# Shaping a nanobody against a NifU C-terminal domain

A tyrosine projects from a helix of the target, the C-terminal domain of a bacterial NifU-type iron-sulfur cluster assembly protein, and the starting nanobody closed around its ring. All structures and changes in binding described here were computed, not measured.

Target sequence: MINEIEEILDEIRPYMRLHSGGVEVVEVDECCGIVKVRLAGACASCPLAEITLKGLVETVIKERAEWVKEVIAVKDICE

Starting nanobody: QVQLVESGGGLVQPGRSLRLSCAASGYSSSYSLWAWYRQAPGKQRELVASILSYGNAAYADSVKGRFTISRDNGKNTVYLQMNSLKPEDTAVYYCNVEPRSYWGQGTQVTVSS

The predicted pose of the binder on its target:
Amino acid sequence: MINEIEEILDEIRPYMRLHSGGVEVVEVDECCGIVKVRLAGACASCPLAEITLKGLVETVIKERAEWVKEVIAVKDICE
Amino acid sequence: QVQLVESGGGLVQPGRSLRLSCAASGYSSSYSLWAWYRQAPGKQRELVASILSYGNAAYADSVKGRFTISRDNGKNTVYLQMNSLKPEDTAVYYCNVEPRSYWGQGTQVTVSS
């Protein structure tokens, strides 16, 4: 399940890197259909880019992993 | 159902400019991201530029300062303005949108004296 989500995210990571950002999987709760991700890099320094990239991540995960009901984005507060 | 059509390619001399267009037709939808890729003979396809739905743009280092990506949401069209063209820019240029990963058929750009 985490590997499935990582494979899905690998398809969009080139775009995130171009925009000086990244994404990591924080938690997968298969029971409740919840995936938590963390947006990293310059995504946190540009609110509009963060909103757009969060939306892209959420949409791609939900479309390709049908068991996922909710994607939660947490901020990168740790180094 | 969705078609992306690139146009604006051609043969130009080094130092000149071209403007590529990519228009989406068929089913209309909001995309989070538009991108331009290019592929030269014998090379891997590379991401050149990307623009987010709110207008944030990013570029590969090889084209920064020379290429500009822009979009016209009213026309469902994205553009790539290519200035100061070099022979190394010779490639087939492809338009791409996400999240649904639609691709155009490509337009040839040739920069040669």
């Amino acid at each position: 399940m985490i590997n499935e989500i990582e494979e899905i995210l690998d398809e969009i990571r080139p775009y995130m890197r171009l925009h000086s950002g990244g994404v990591e999987v924080v938690e997968v709760d298969e029971c409740c259909g919840i995936v938590k991700v963390r947006l990293a890099g310059a995504c946190a320094s540009c609110p509009l880019a963060e909103i757009t990239l969060k939306g892209l991540v959420e949409t791609v995960i939900k479309e390709r992993a049908e068991w996922v009901k909710e994607v939660i984005a947490v901020k990168d507060i740790c180094e | 159902q969705v078609q992306l059509v690139e146009s604006g390619g051609g043969l130009v001399q080094p130092g000149r400019s071209l403007r590529l267009s990519c228009a989406a037709s068929g089913y209309s939808s909001s995309y989070s991201l538009w991108a331009w890729y290019r592929q030269a003979p014998g090379k891997q396809r590379e991401l050149v530029a990307s623009i987010l739905s709110y207008g944030n743009a990013a570029y590969a280092d090889s084209v920064k300062g020379r290429f500009t990506i822009s979009r016209d949401n009213g026309k469902n069209t994205v553009y790539l303005q290519m200035n100061s063209l070099k022979p190394e820019d010779t490639a087939v240029y492809y338009c791409n949108v996400e999240p649904r990963s639609y691709w155009g058929q490509g337009t040839q750009v040739t920069v040669s004296s």

Residues are numbered sequentially along each chain, without an antibody numbering scheme. The tyrosine, target Y15, lay among binder L33, A35, Y37, L47, N96 and E98. Each variant was compared with the parent, the best design up to that point.

## L52G/A57F

In CDR2, binder L52 packed against target H19, A49, T52 and L53, while A57 only grazed H19. The modelled interface deteriorated sharply. No reliable pose emerged; losing the leucine was a plausible cause, although the phenylalanine may have contributed.

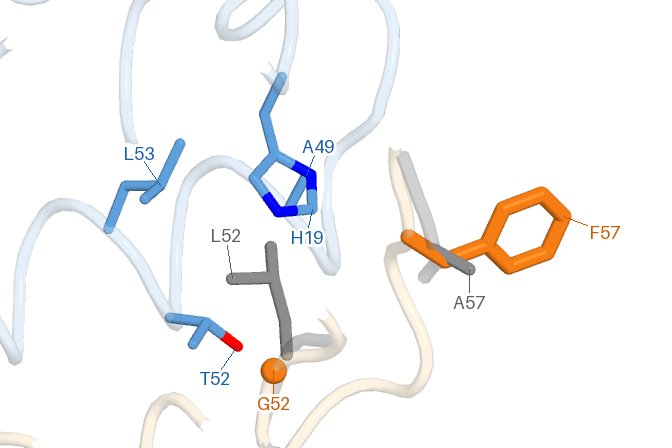
L52G/A57F laid onto the parent's pose near target H19, A49, T52 and L53, with old side chains gray, new ones orange and target residues blue. Only one of the repeated predictions is pictured each time, with dashes for its possible hydrogen bonds; the text counts only contacts that most of the models share.

## S32H/N56E

Binder S32, in CDR1, rested on target L56; binder N56 skirted target H19, C46, L48 and A49. The pair was predicted to stabilize the complex and became the parent. Neither new side chain made much contact, but binder Y31 gained packing on target I51 and T52, and binder Y54 a backbone hydrogen bond to T52. This repositioning apparently outweighed a lost salt bridge between binder E98 and target R64.

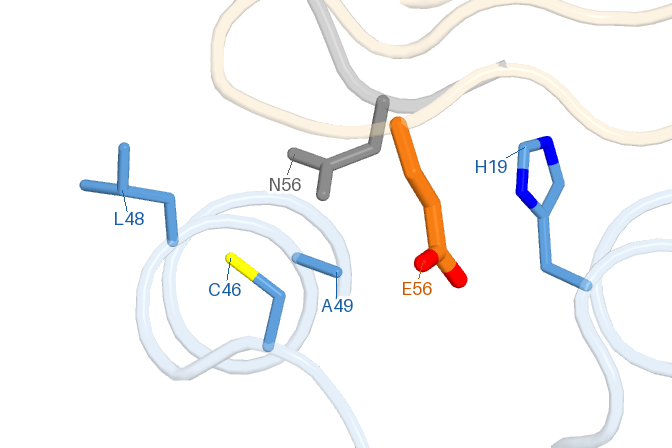
N56E near target H19, C46, L48 and A49.

## A58G/Y59R

Binder A58 packed on target L18 and H19, and Y59 brushed L18. The variant was a far poorer predicted binder. Both new residues made only marginal contact, so loss of the alanine's packing probably contributed.

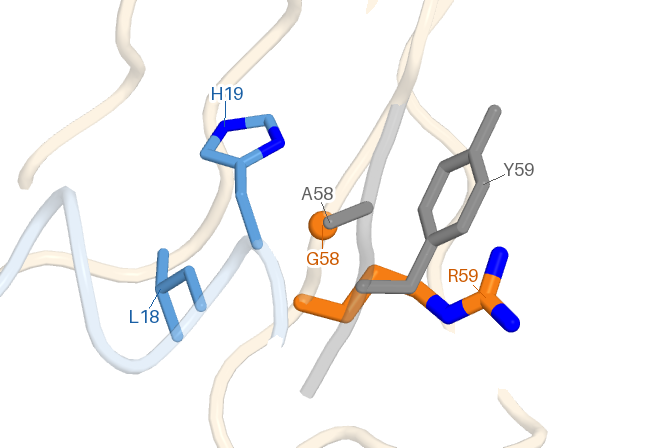
A58G/Y59R beside target L18 and H19.

## L33I/G55R

Binder L33 lay against target Y15 and L56, and binder G55 made glancing contact with target L48 and A49. Affinity was expected to fall steeply. Isoleucine kept the leucine's partners, and arginine found no steady one. Binder E98 lost its hydrogen bond to target Y15 and approached the like-charged target E11, suggesting that one or both substitutions disturbed the fit.

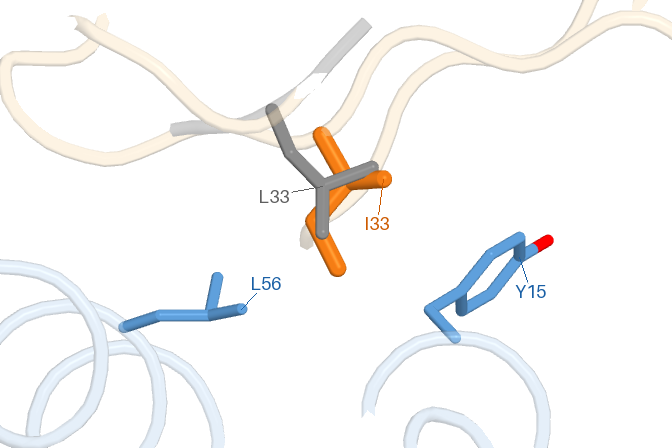
L33I against target Y15 and L56.

## S53I/E98D

Binder S53 scarcely reached target T52, while E98, in CDR3, packed on and hydrogen-bonded to target Y15. The modelled interface deteriorated. Isoleucine packed on T52, but aspartate lay against target L56 instead of Y15, perhaps because it was too short to reach the ring.

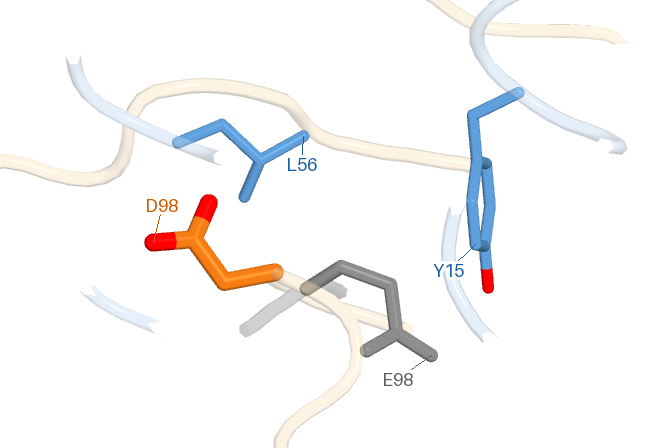
E98D with target Y15 and L56.

## Y31F/A57H

Binder Y31 packed on target I51, T52 and G55, and A57 lay at the edge of target H19. These substitutions were predicted to destabilize the complex. H57 stayed peripheral, and F31 had no steady contact, with binder H32 settling onto the helix instead. A later improvement tolerated a similar exchange, so it did not clearly explain this result.

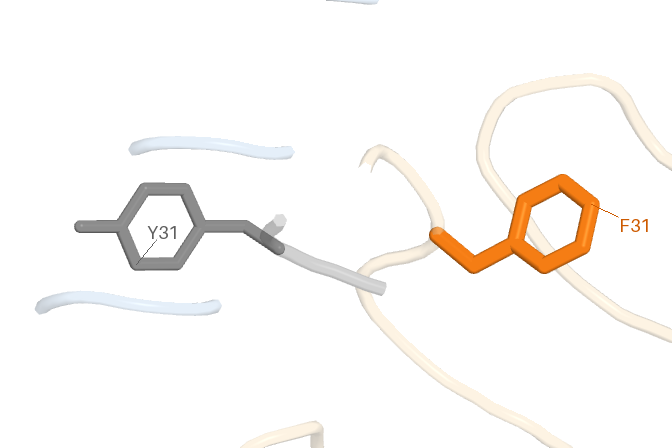
Y31F, with the old binder laid onto the new pose and no target residue close enough to draw.

## A58G

Binder A58, whose methyl group met target L18 and H19, was next changed alone. The result was a poorer predicted binder. Glycine hardly touched either residue, and binder S50 lost its packing on H19, consistent with the methyl filling a useful space. The larger decline with A58G/Y59R implied an added cost from the arginine.

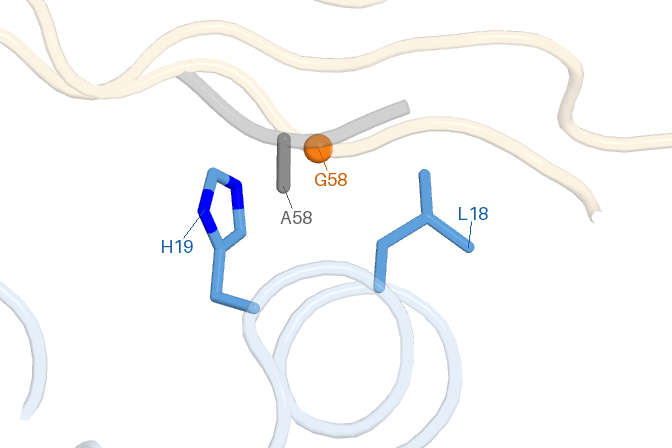
A58G beside target L18 and H19.

## L52P

This substitution removed the binder leucine nestled among target H19, A49, T52 and L53. It was expected to reduce affinity greatly. The model could not place the binder with confidence; proline probably both filled less space and constrained the CDR2 backbone.

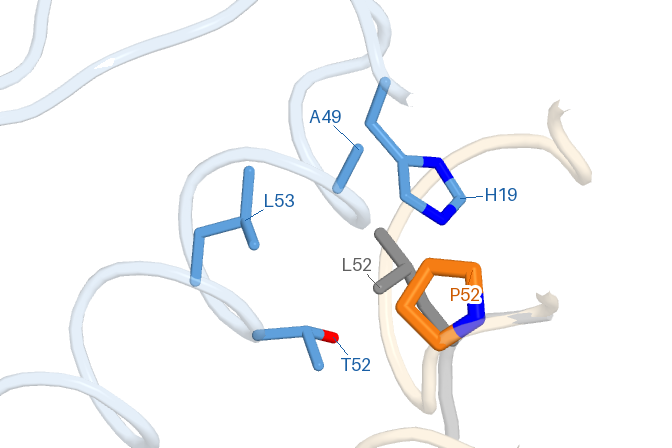
L52P laid onto the parent's pose near target H19, A49, T52 and L53.

## S53L/Y54H

Binder S53 grazed target T52, and Y54 packed on target L48 while making a backbone hydrogen bond to T52. Predicted binding was essentially unchanged, and the parent was retained. Leucine remained peripheral, and histidine lacked the hydrogen bond but still covered L48, suggesting that either ring could serve.

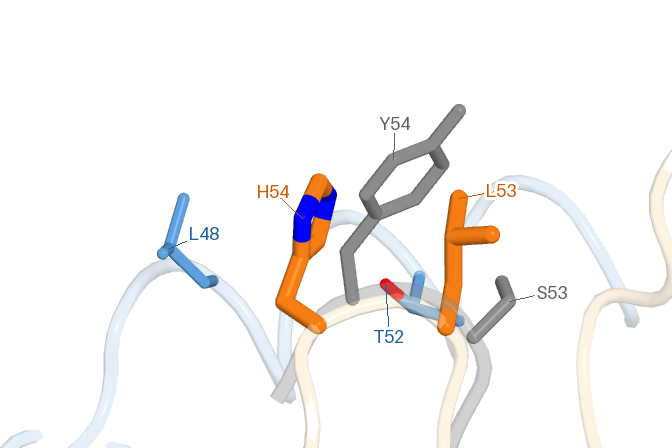
S53L/Y54H near target L48 and T52.

## P99V

In CDR3, binder P99 packed only on target L56. The modelled interface improved, and this variant became the parent. Valine reached target E11, Y15, L56 and V60 and made a backbone hydrogen bond to target R64. Its compact, branched side chain seemed to suit this largely nonpolar hollow. Binder H32 also packed on target T52, G55 and L56 as binder Y31 withdrew.

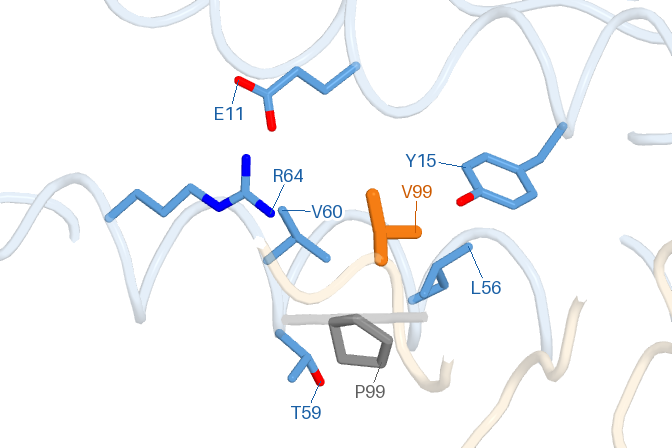
P99V among target E11, Y15, L56, T59, V60 and R64.

## V99L

The binder's new valine, seated against target E11, Y15, L56 and V60, was enlarged to leucine. This was predicted to destabilize the complex severely. Leucine exchanged E11 for target I12 but kept the other contacts, and binder S50 lost its packing on target H19. These modest changes did not explain so large a decline, though the longer side chain may have strained the fit.

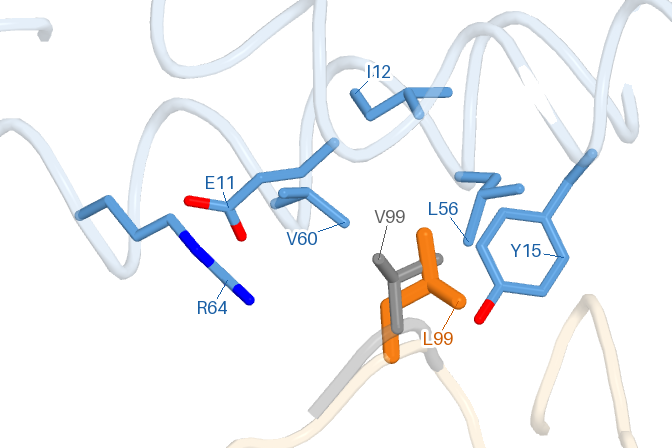
V99L among target E11, I12, Y15, L56, V60 and R64.

## Y54H

In the parent, binder Y54 now covered target L48, A49 and T52. With histidine there, the modelled interface held about steady, and the tyrosine was kept. Histidine preserved the packing and added a hydrogen bond to T52, which perhaps only replaced bonding to water.

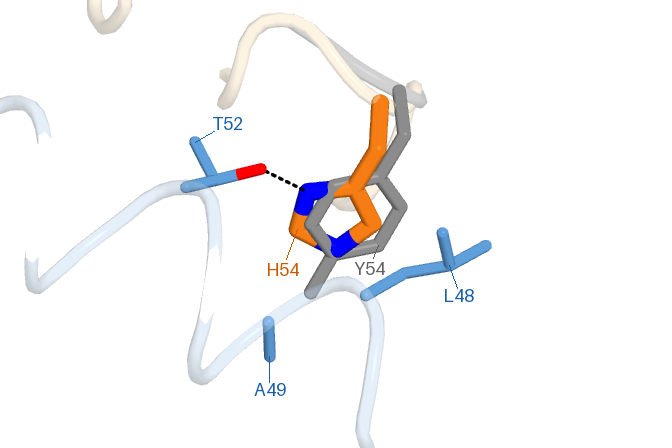
Y54H against target L48, A49 and T52.

## L33Y/S50K

Binder L33 packed on target Y15 and L56, while S50 sat against target H19 and hydrogen-bonded to it. The variant was a much poorer predicted binder. It had no dependable pose, and either larger side chain could have crowded the interface.

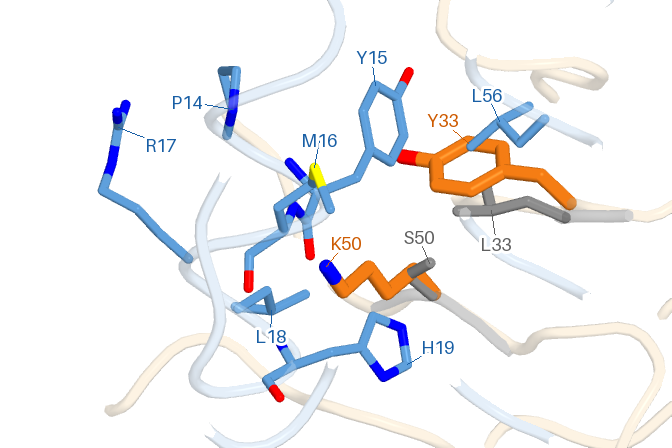
L33Y/S50K laid onto the parent's pose near target Y15, L18, H19 and L56.

## A35K/L52A

Binder A35 abutted target Y15, and binder L52 contacted target H19, T52 and L53. The modelled interface deteriorated drastically. No convincing arrangement was found. Lysine may have forced a long, charged chain against the tyrosine, while alanine may have left a cavity.

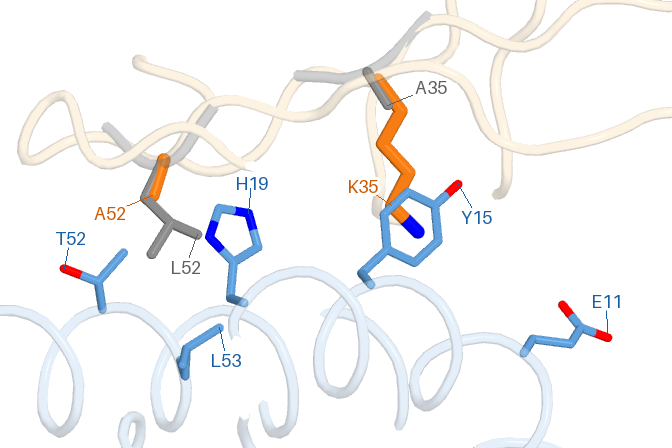
A35K/L52A laid onto the parent's pose near target E11, Y15, H19, T52 and L53.

## S50V/R100K

Binder S50 hydrogen-bonded to target H19, and binder R100 formed a salt bridge with target E63. The pair was expected to reduce affinity heavily. The pose was again uncertain. Since lysine retained the positive charge, losing the serine hydroxyl seemed the likelier cause, though neither substitution was tested alone.

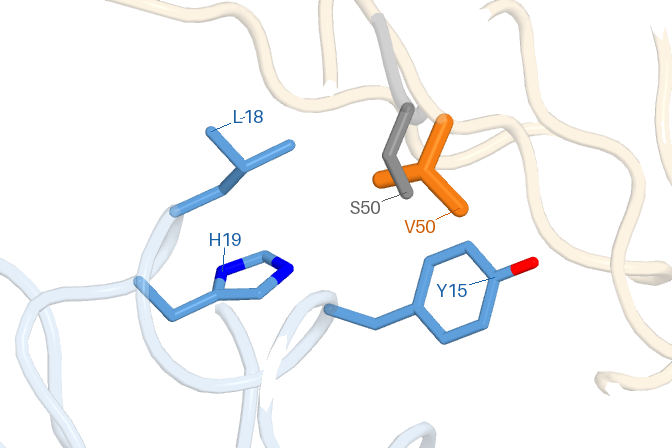
S50V near target Y15, L18 and H19.

## S53Y/S101L

Binder S53 and S101 made only fleeting contact with target T52 and R64, respectively. The substitutions were expected to enhance affinity and were carried forward. Tyrosine stayed peripheral, whereas leucine packed on target E11 and R64, probably along their hydrocarbon stems. Binder L52 and E56 also gained packing on target A49, so the benefit could not be assigned to L101 alone.

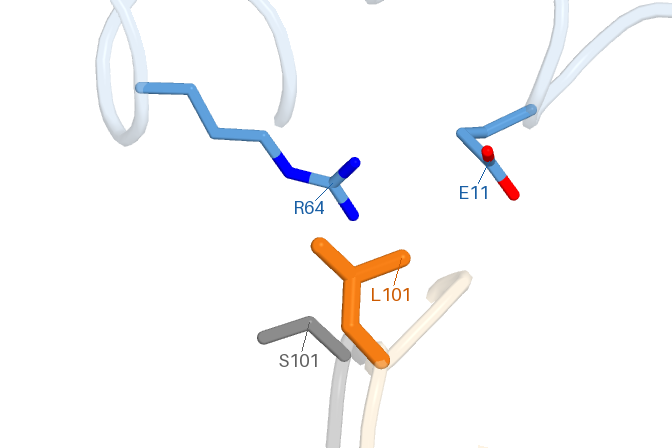
S101L beside target E11 and R64.

## L52Y/E98Q

Binder L52 packed on target H19, A49, T52 and L53, and E98 now rested on target L56. The variant was predicted to destabilize the complex greatly. Glutamine hydrogen-bonded to the backbone of target G55, but tyrosine kept only H19, and binder V99 lost target L56. The ring was probably too bulky for the leucine's space.

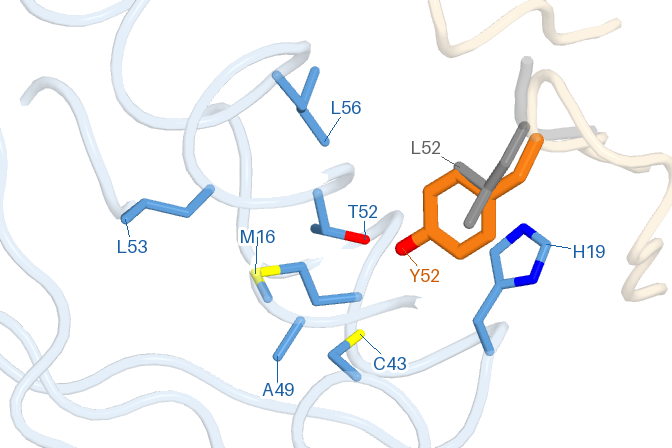
L52Y near target H19, A49, T52, L53 and L56.

## What the target wants from a binder

The best design, S32H/S53Y/N56E/P99V/S101L, had a confidently modelled interface and was a far better predicted binder than the starting nanobody.

Final sequence: QVQLVESGGGLVQPGRSLRLSCAASGYSSSYHLWAWYRQAPGKQRELVASILYYGEAAYADSVKGRFTISRDNGKNTVYLQMNSLKPEDTAVYYCNVEVRLYWGQGTQVTVSS

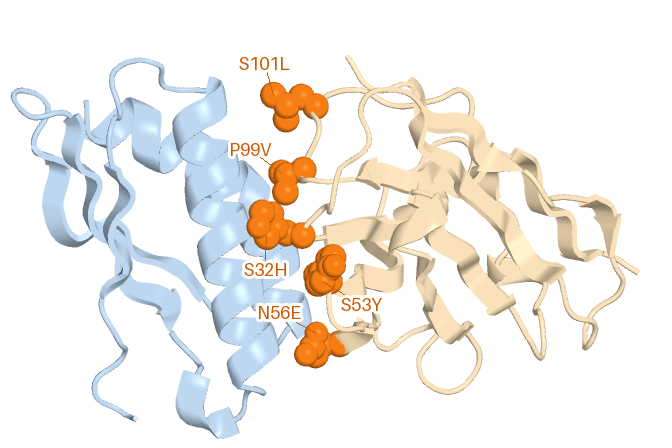
The final complex, with the target pale blue, the binder pale orange and side chains that differ from the start as orange spheres.

The predictions favor a close fit around target Y15, provided by binder L33, A35 and L47 and a hydrogen bond from Y37. Around target H19, they favor a small hydrogen-bonding residue at binder position 50, alanine over glycine at 58, and leucine at 52, which also reaches target A49, T52 and L53.

In CDR3, they favor valine over proline or leucine at 99, facing target Y15, L56 and V60. Beside it, the best design kept binder R100 paired with target E63 and placed L101 against target E11 and R64. Binder positions 53 and 54 appeared more permissive.

The predictions argue against removing the side chain at 58, lengthening it at 99 or replacing the leucine at 52. On the less certain evidence of paired substitutions, they also disfavor bulky or charged residues at 33, 35 and 50.